# Side-chain swaps in a nanobody against secretion system protein E

The binder covers a mixed surface on secretion system protein E from a Myxococcaceae bacterium: hydrophobic side chains from helices and strands, bordered by acidic residues. All structures and binding effects here are computed predictions, and none comes from an experiment.

Target: MGLFSNVFGGGEEYAPLDPSDAAAARIAAQRAALQEMAGRVRDRLELVPAEEMVLLFVGQPPDRFRVAWLTDGDEHNFKGLLCEKGITERDLQRISEFLRVAYERHQREPRFTTMLAGRKLTVSPGPLMISIARS

Starting nanobody: QVQLVESGGGLVQAEGSLRLSCLVSGDFFSRAILGWYRQAPGKQREFVARITSKGRTYYADSVRGRFTISKDNSKKTLYLQMGSLQPEDTAVYYCRLLWLLTYWGQGTQVTVSS

Backbone model:
Amino acid sequence: MGLFSNVFGGGEEYAPLDPSDAAAARIAAQRAALQEMAGRVRDRLELVPAEEMVLLFVGQPPDRFRVAWLTDGDEHNFKGLLCEKGITERDLQRISEFLRVAYERHQREPRFTTMLAGRKLTVSPGPLMISIARS
Amino acid sequence: QVQLVESGGGLVQAEGSLRLSCLVSGDFFSRAILGWYRQAPGKQREFVARITSKGRTYYADSVRGRFTISKDNSKKTLYLQMGSLQPEDTAVYYCRLLWLLTYWGQGTQVTVSS
Repeated sequence: MGLFSNVFGGGEEYAPLDPSDAAAARIAAQRAALQEMAGRVRDRLELVPAEEMVLLFVGQPPDRFRVAWLTDGDEHNFKGLLCEKGITERDLQRISEFLRVAYERHQREPRFTTMLAGRKLTVSPGPLMISIARS
Repeated sequence: QVQLVESGGGLVQAEGSLRLSCLVSGDFFSRAILGWYRQAPGKQREFVARITSKGRTYYADSVRGRFTISKDNSKKTLYLQMGSLQPEDTAVYYCRLLWLLTYWGQGTQVTVSS
């Protein structure tokens, strides 16, 4: 049972992401931005690839985490949004709670491994991103 | 809340032109990826055109050269200029906004007659 959650070995033992999977192509579309982020951020990164975006859970979801998303080769996060009119801290708290609940609902679904910037990254394709996109 | 309202649909003769508009309420417009999709009766919704937050545009092969997507950040309005319309372009056209979450409009009917 510890084989899938062994923190002393530095990661989970998920199967490699199939390079022919749509998720692999979606990650490749944001490769430069993802490489830059992975080189800067030391927290665990879990990728949720979508057709036009890669969402990242950073840290230890669902308990302690933040989010980033990559579009058009750029990184976005909630800190940047707080500076904009019409977006309140309460709005972002609602979105964060929605994401936490969505993550929990899909916590038992298959995950995969991909290698980027010399790191093993976790990939959560399919149902989680569909659940988030339909909100 | 984000709401998208399409307008500009209608009945037009083949080889005619139409301009669709999508007015977006909310502050995510300039940072979002915006797009047009369409759905003919009995078919799956299909991609038509997309404009990124940086202004890059993408088109389905079936409309490239005939349709032009554009936006006006100050008016929070997305446009689709449709030219050389054919009966096969008949569909309900939907506006889409994507930033972290996805939002859809209710659609506007475009009917192209011969």

Numbering runs sequentially along each chain, without an antibody numbering scheme. Every swap is in the nanobody, and each trial is compared with the reference, the best design so far.

## K54H + L98H + W99S

Is the predicted effect of K54H + L98H + W99S on affinity positive, negative or null? Strongly negative.

In the reference, CDR2's Lys54 forms a salt bridge with target Asp74. In CDR3, Leu98 rests against target Glu52, and Trp99 against target Trp69, Leu81 and Ile95. The variant has no reliable pose. Losing both a charge and a large hydrophobic ring is a plausible cause.

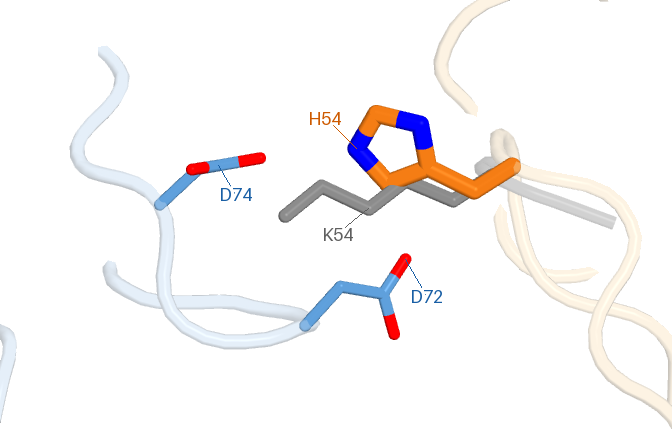
K54H, laid onto the reference pose, with the old side chain gray, the new one orange and target Asp72 and Asp74 blue. Throughout, dashed lines are the polar contacts of just the one model drawn; some don't hold up in repeat predictions, and the text doesn't count them.

## R31S + I33T

Does R31S + I33T hurt predicted binding? No, it helps.

In CDR1, Ser31 still touches target Glu84 but lacks arginine's salt bridge, while Thr33 only grazes target Thr71, where isoleucine packed. Elsewhere, the binder's Arg56 gains a salt bridge to target Asp74 and a hydrogen bond to the Asp72 backbone. Its Arg50 loses the bridge to target Glu52, and its Trp99 a backbone hydrogen bond. Smaller side chains may let CDR2 settle against the aspartates. This variant becomes the reference.

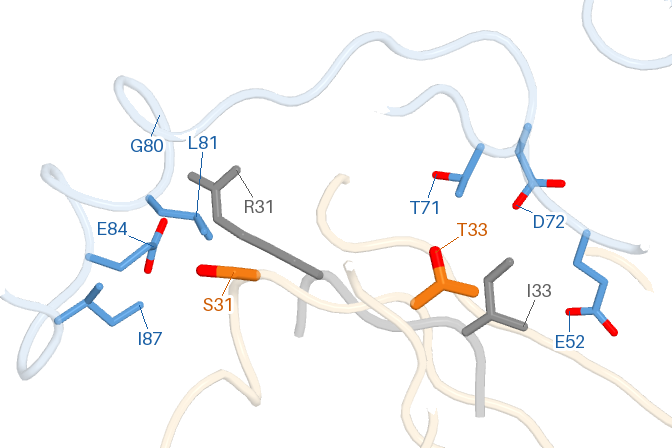
R31S + I33T near target Thr71, Asp72 and Glu84.

## F28I + A32S + T102Y

Is F28I + A32S + T102Y a good idea or a bad one? A bad one, as predicted binding drops.

CDR1's Ile28 keeps phenylalanine's contact with target Ile87, and position 32 makes no lasting contact as either residue. CDR3's Tyr102 adds a hydrogen bond to the target's Glu51 backbone. These contacts do not explain the decline.

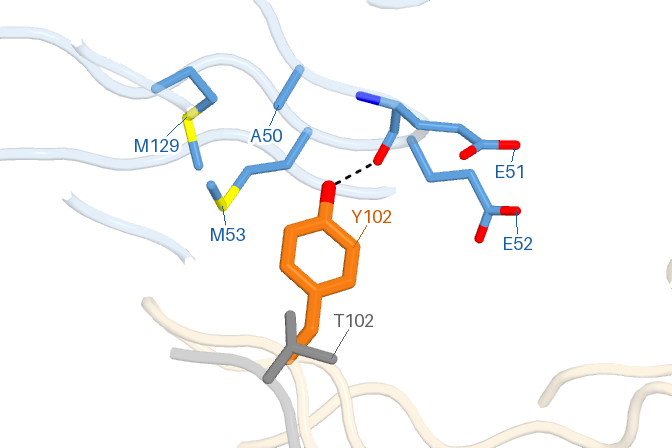
T102Y near target Glu51 and Met53.

## L100M + L101R

Does L100M + L101R favour or disfavour binding? The prediction disfavours it.

CDR3's Met100 keeps leucine's contacts with target Leu55, Trp69 and Phe78, and also reaches Ile95 and Leu99. Arg101 hydrogen-bonds to the target's Ser135 backbone, which leucine only brushed. Methionine's flexibility, or a charge beside hydrophobic surface, may outweigh the added contacts.

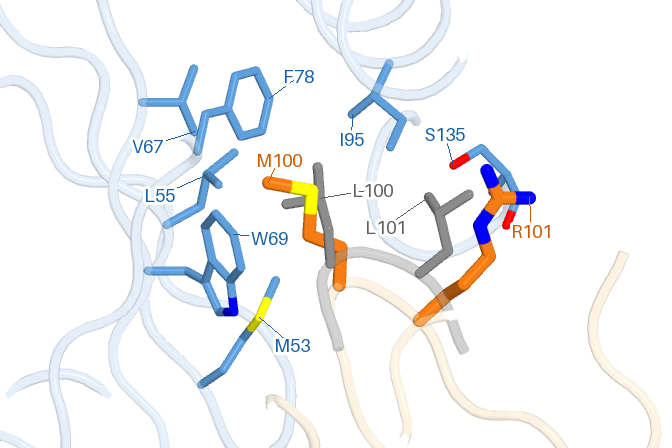
L100M + L101R near target Leu55, Trp69, Phe78 and Ser135.

## S30R + S31K

Does S30R + S31K send predicted binding up, send it down or leave it flat? It stays about flat.

In CDR1, Arg30 replaces serine's hydrogen bond to target Glu84 with a salt bridge, and Lys31 touches target Leu81 as well as Glu84. Charges here may gain little because water competes for them. The reference stays.

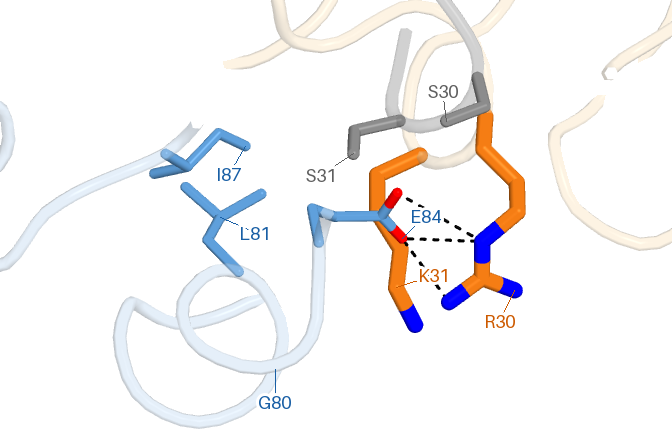
S30R + S31K near target Leu81 and Glu84.

## L100Y + L101F

Would L100Y + L101F improve on the reference? No, it is a large predicted setback.

The binder's Leu100 sits against target Leu55, Trp69 and Phe78, while Leu101 barely reaches target Ile132. With both aromatic replacements, no dependable pose emerges. Tyrosine's bulk and hydroxyl may not suit that hydrophobic site, though the swaps cannot be separated here.

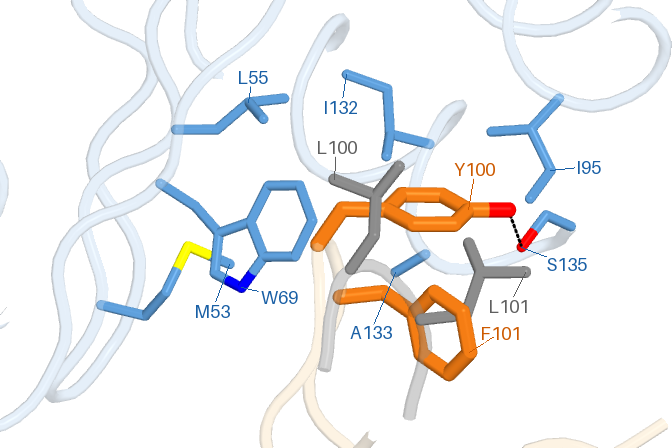
L100Y + L101F near target Leu55, Trp69 and Ile132.

## R96Y + L100T + L101H

What sign does the predicted effect of R96Y + L100T + L101H take? Negative, by a wide margin.

Tyrosine cannot form the salt bridge that CDR3's Arg96 makes with target Glu52. Thr100 and His101 also make the loop more polar where it faces hydrophobic residues. Any of these could contribute, and the pose is too uncertain to assign new contacts.

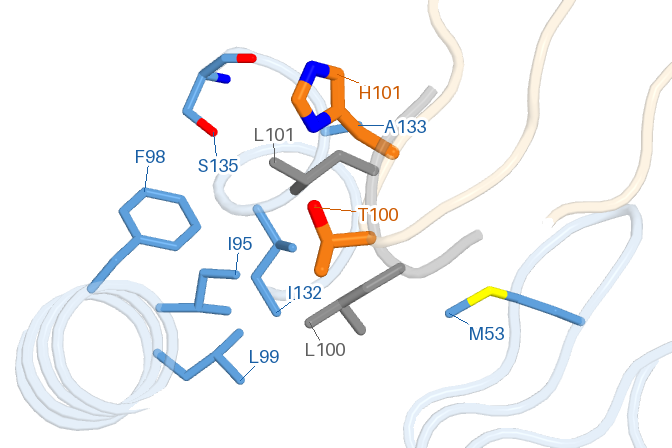
L100T + L101H, laid onto the reference pose, near target Ile95, Phe98 and Ile132.

## S31K + Y58M + R96Q

Is S31K + Y58M + R96Q expected to hurt binding? Yes, predicted binding suffers.

Lys31 again touches target Leu81 and Glu84, and CDR2's Met58 keeps tyrosine's contact with target Asp72. Gln96 reduces the salt bridge with target Glu52 to a hydrogen bond. Since S31K also appears in a neutral trial, the lost charge or the lost ring is the likelier cause.

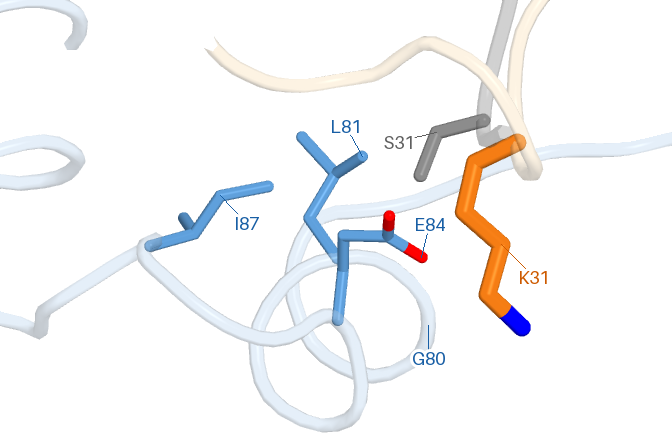
S31K near target Leu81 and Glu84.

## S31N + S53G + L100K

Good idea or bad: S31N + S53G + L100K? Bad, with predicted binding falling steeply.

In the reference, Ser31 touches target Glu84, and CDR2's Ser53 just skims target His76. The variant cannot be placed with confidence. L100K is the main suspect, since it would put a charge among the target's Leu55, Trp69 and Phe78.

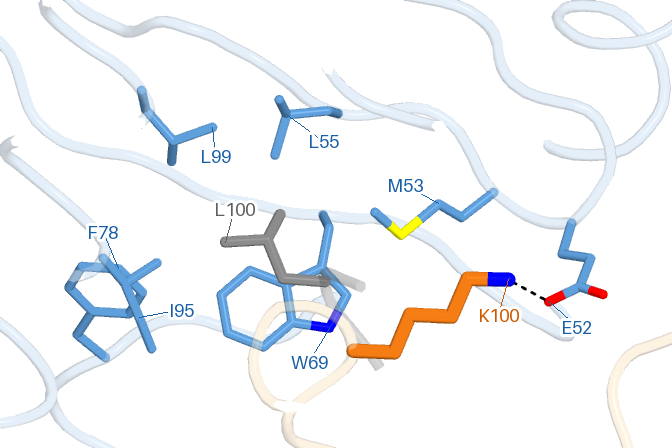
L100K near target Leu55, Trp69 and Phe78.

## F28I + L101F

How does F28I + L101F bear on predicted binding? It favours it.

Phe101 lies against target Ile95 and Phe98, hydrophobic helix residues that leucine did not engage. Ile28 gives up target Ile87 and only brushes Gly86, while the binder's Trp99 picks up Ile87 and Phe78. Fuller hydrophobic coverage probably explains the gain, which also points to Tyr100 as the problem in L100Y + L101F. Both swaps enter the reference.

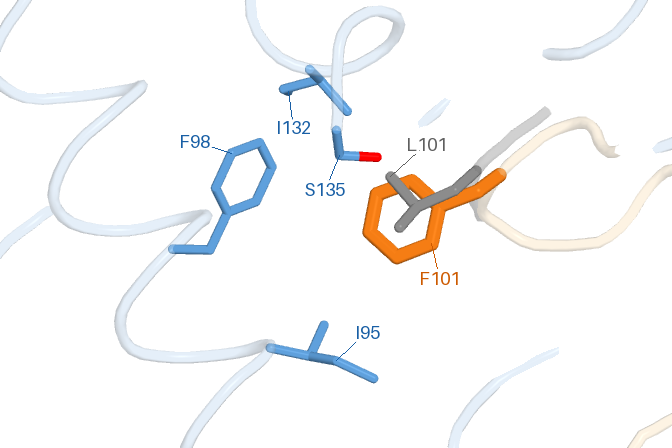
L101F near target Ile95, Phe98 and Ile132.

## I28L + T52S + T102Y

Up, down or flat for I28L + T52S + T102Y? Predicted binding goes up.

Leu28 makes firmer contact with target Gly86, and CDR2's Ser52 keeps threonine's contact with target Asp72. Where Thr102 had no stable partner, Tyr102 hydrogen-bonds to the target's Glu51 backbone and leans on Met53. The binder's Arg50 regains its salt bridge with target Glu52, although Trp99 loses target Phe78. T102Y also appears in an earlier losing trial, so any benefit may depend on the accompanying swaps. All three carry forward.

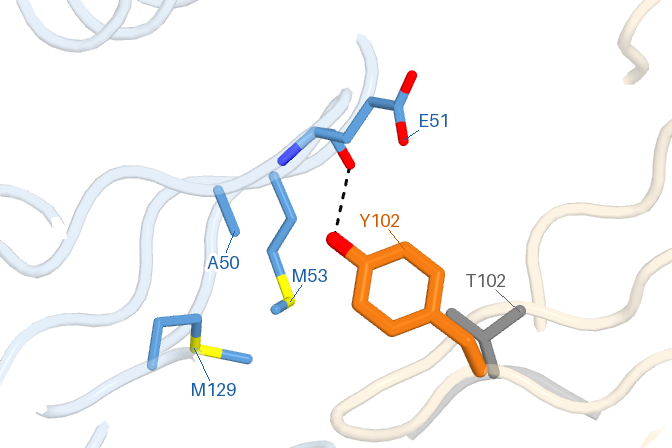
T102Y near target Ala50, Glu51 and Met53.

## W99V + Y102M

Would moving to W99V + Y102M be an improvement? No, the prediction is far worse.

Val99 keeps target Trp69 and Leu81 and adds a backbone hydrogen bond to Trp69, but misses Ile87 and Ile95. Met102 loses both of tyrosine's contacts. The aromatic rings seem to provide coverage that these replacements cannot.

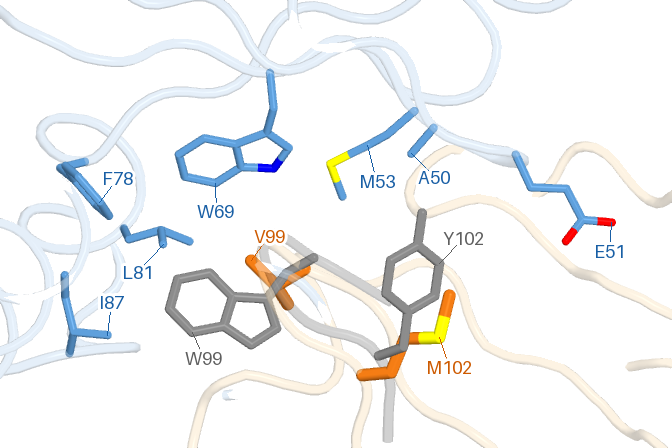
W99V + Y102M near target Glu51, Met53, Trp69, Leu81 and Ile87.

## L28K + R56D

Is L28K + R56D positive, negative or null for predicted affinity? Negative.

Lys28 loses leucine's contact with target Gly86. Asp56 loses arginine's salt bridge to target Asp74 and its hydrogen bond to the Asp72 backbone. A negative charge is probably a poor match for this acidic stretch.

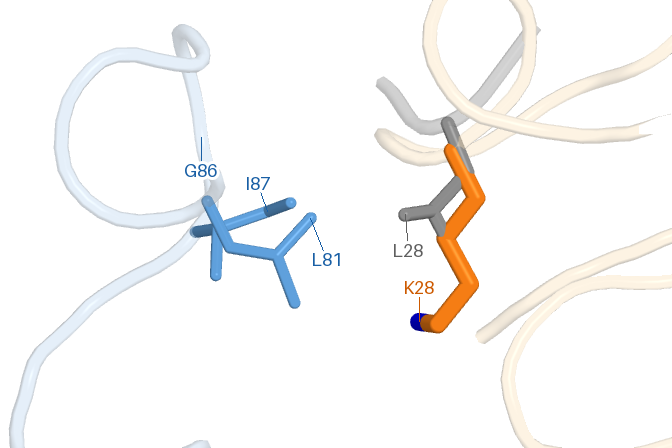
L28K near target Gly86 and Ile87.

## R50F + S52T + F101Y

Does R50F + S52T + F101Y harm modelled binding? Yes, severely.

No trustworthy pose results. Phe50 cannot replace arginine's salt bridges to target Glu52 and Asp72, and Tyr101 brings a hydroxyl toward target Ile95, Phe98 and Ile132. Either could be costly. Thr52 is less suspect, since earlier references carry it.

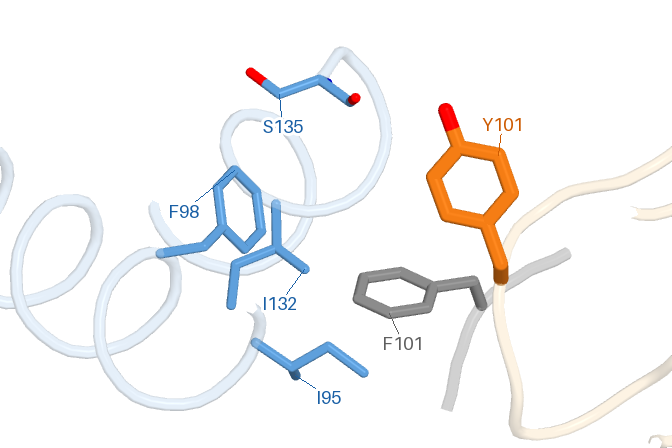
F101Y, laid onto the reference pose, near target Ile95, Phe98 and Ile132.

## Y58R + L100G

Is Y58R + L100G a good idea for binding? No, predicted binding drops sharply.

Arg58 replaces a ring that rests on target Asp72, and Gly100 leaves no side chain to meet target Leu55, Trp69 and Phe78. The pose is unreliable. The emptied hydrophobic site is the likelier cause, as arginine could suit an acidic neighbour.

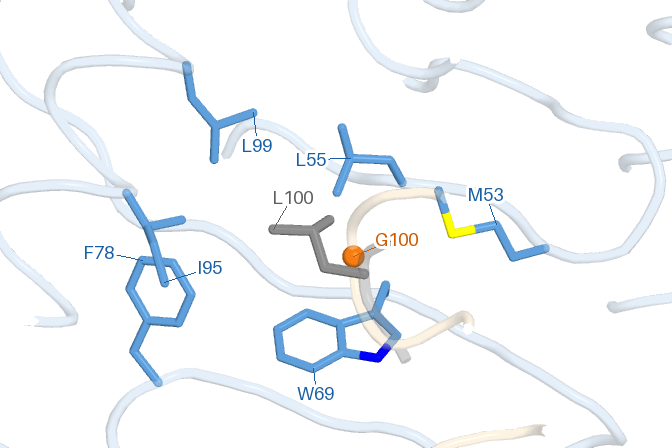
L100G near target Leu55, Trp69 and Phe78.

## What the target wants

The best design comes from the I28L + T52S + T102Y trial and differs from the start by F28L + R31S + I33T + T52S + L101F + T102Y. It is predicted to bind far better than the start, with a confidently modelled interface.

Final nanobody: QVQLVESGGGLVQAEGSLRLSCLVSGDLFSSATLGWYRQAPGKQREFVARISSKGRTYYADSVRGRFTISKDNSKKTLYLQMGSLQPEDTAVYYCRLLWLFYYWGQGTQVTVSS

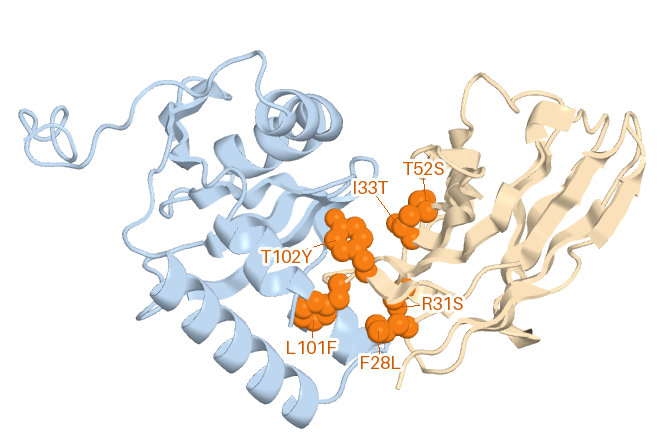
The final complex, with the target pale blue, the binder pale orange and side chains that differ from the start as orange spheres.

The predictions favour a hydrophobic CDR3 tip. Binder Trp99 spans target Trp69, Leu81, Ile87 and Ile95; Leu100 fits against target Leu55, Trp69 and Phe78; and Phe101 covers target Ile95, Phe98 and Ile132. Beside them, binder Leu98 and Tyr102 meet target Met53.

Around this core, they favour positive charge: binder Arg50 and Arg96 for target Glu52, Arg50 also for Asp72, and Lys54 and Arg56 for Asp74. Small polar residues suffice at binder positions 31 and 33, and extra charge near target Glu84 brings no clear gain.

The predictions argue against shrinking Trp99, replacing Leu100, putting polar groups at position 101 or removing those positive charges. Because every trial combines swaps, each single-position preference remains an inference.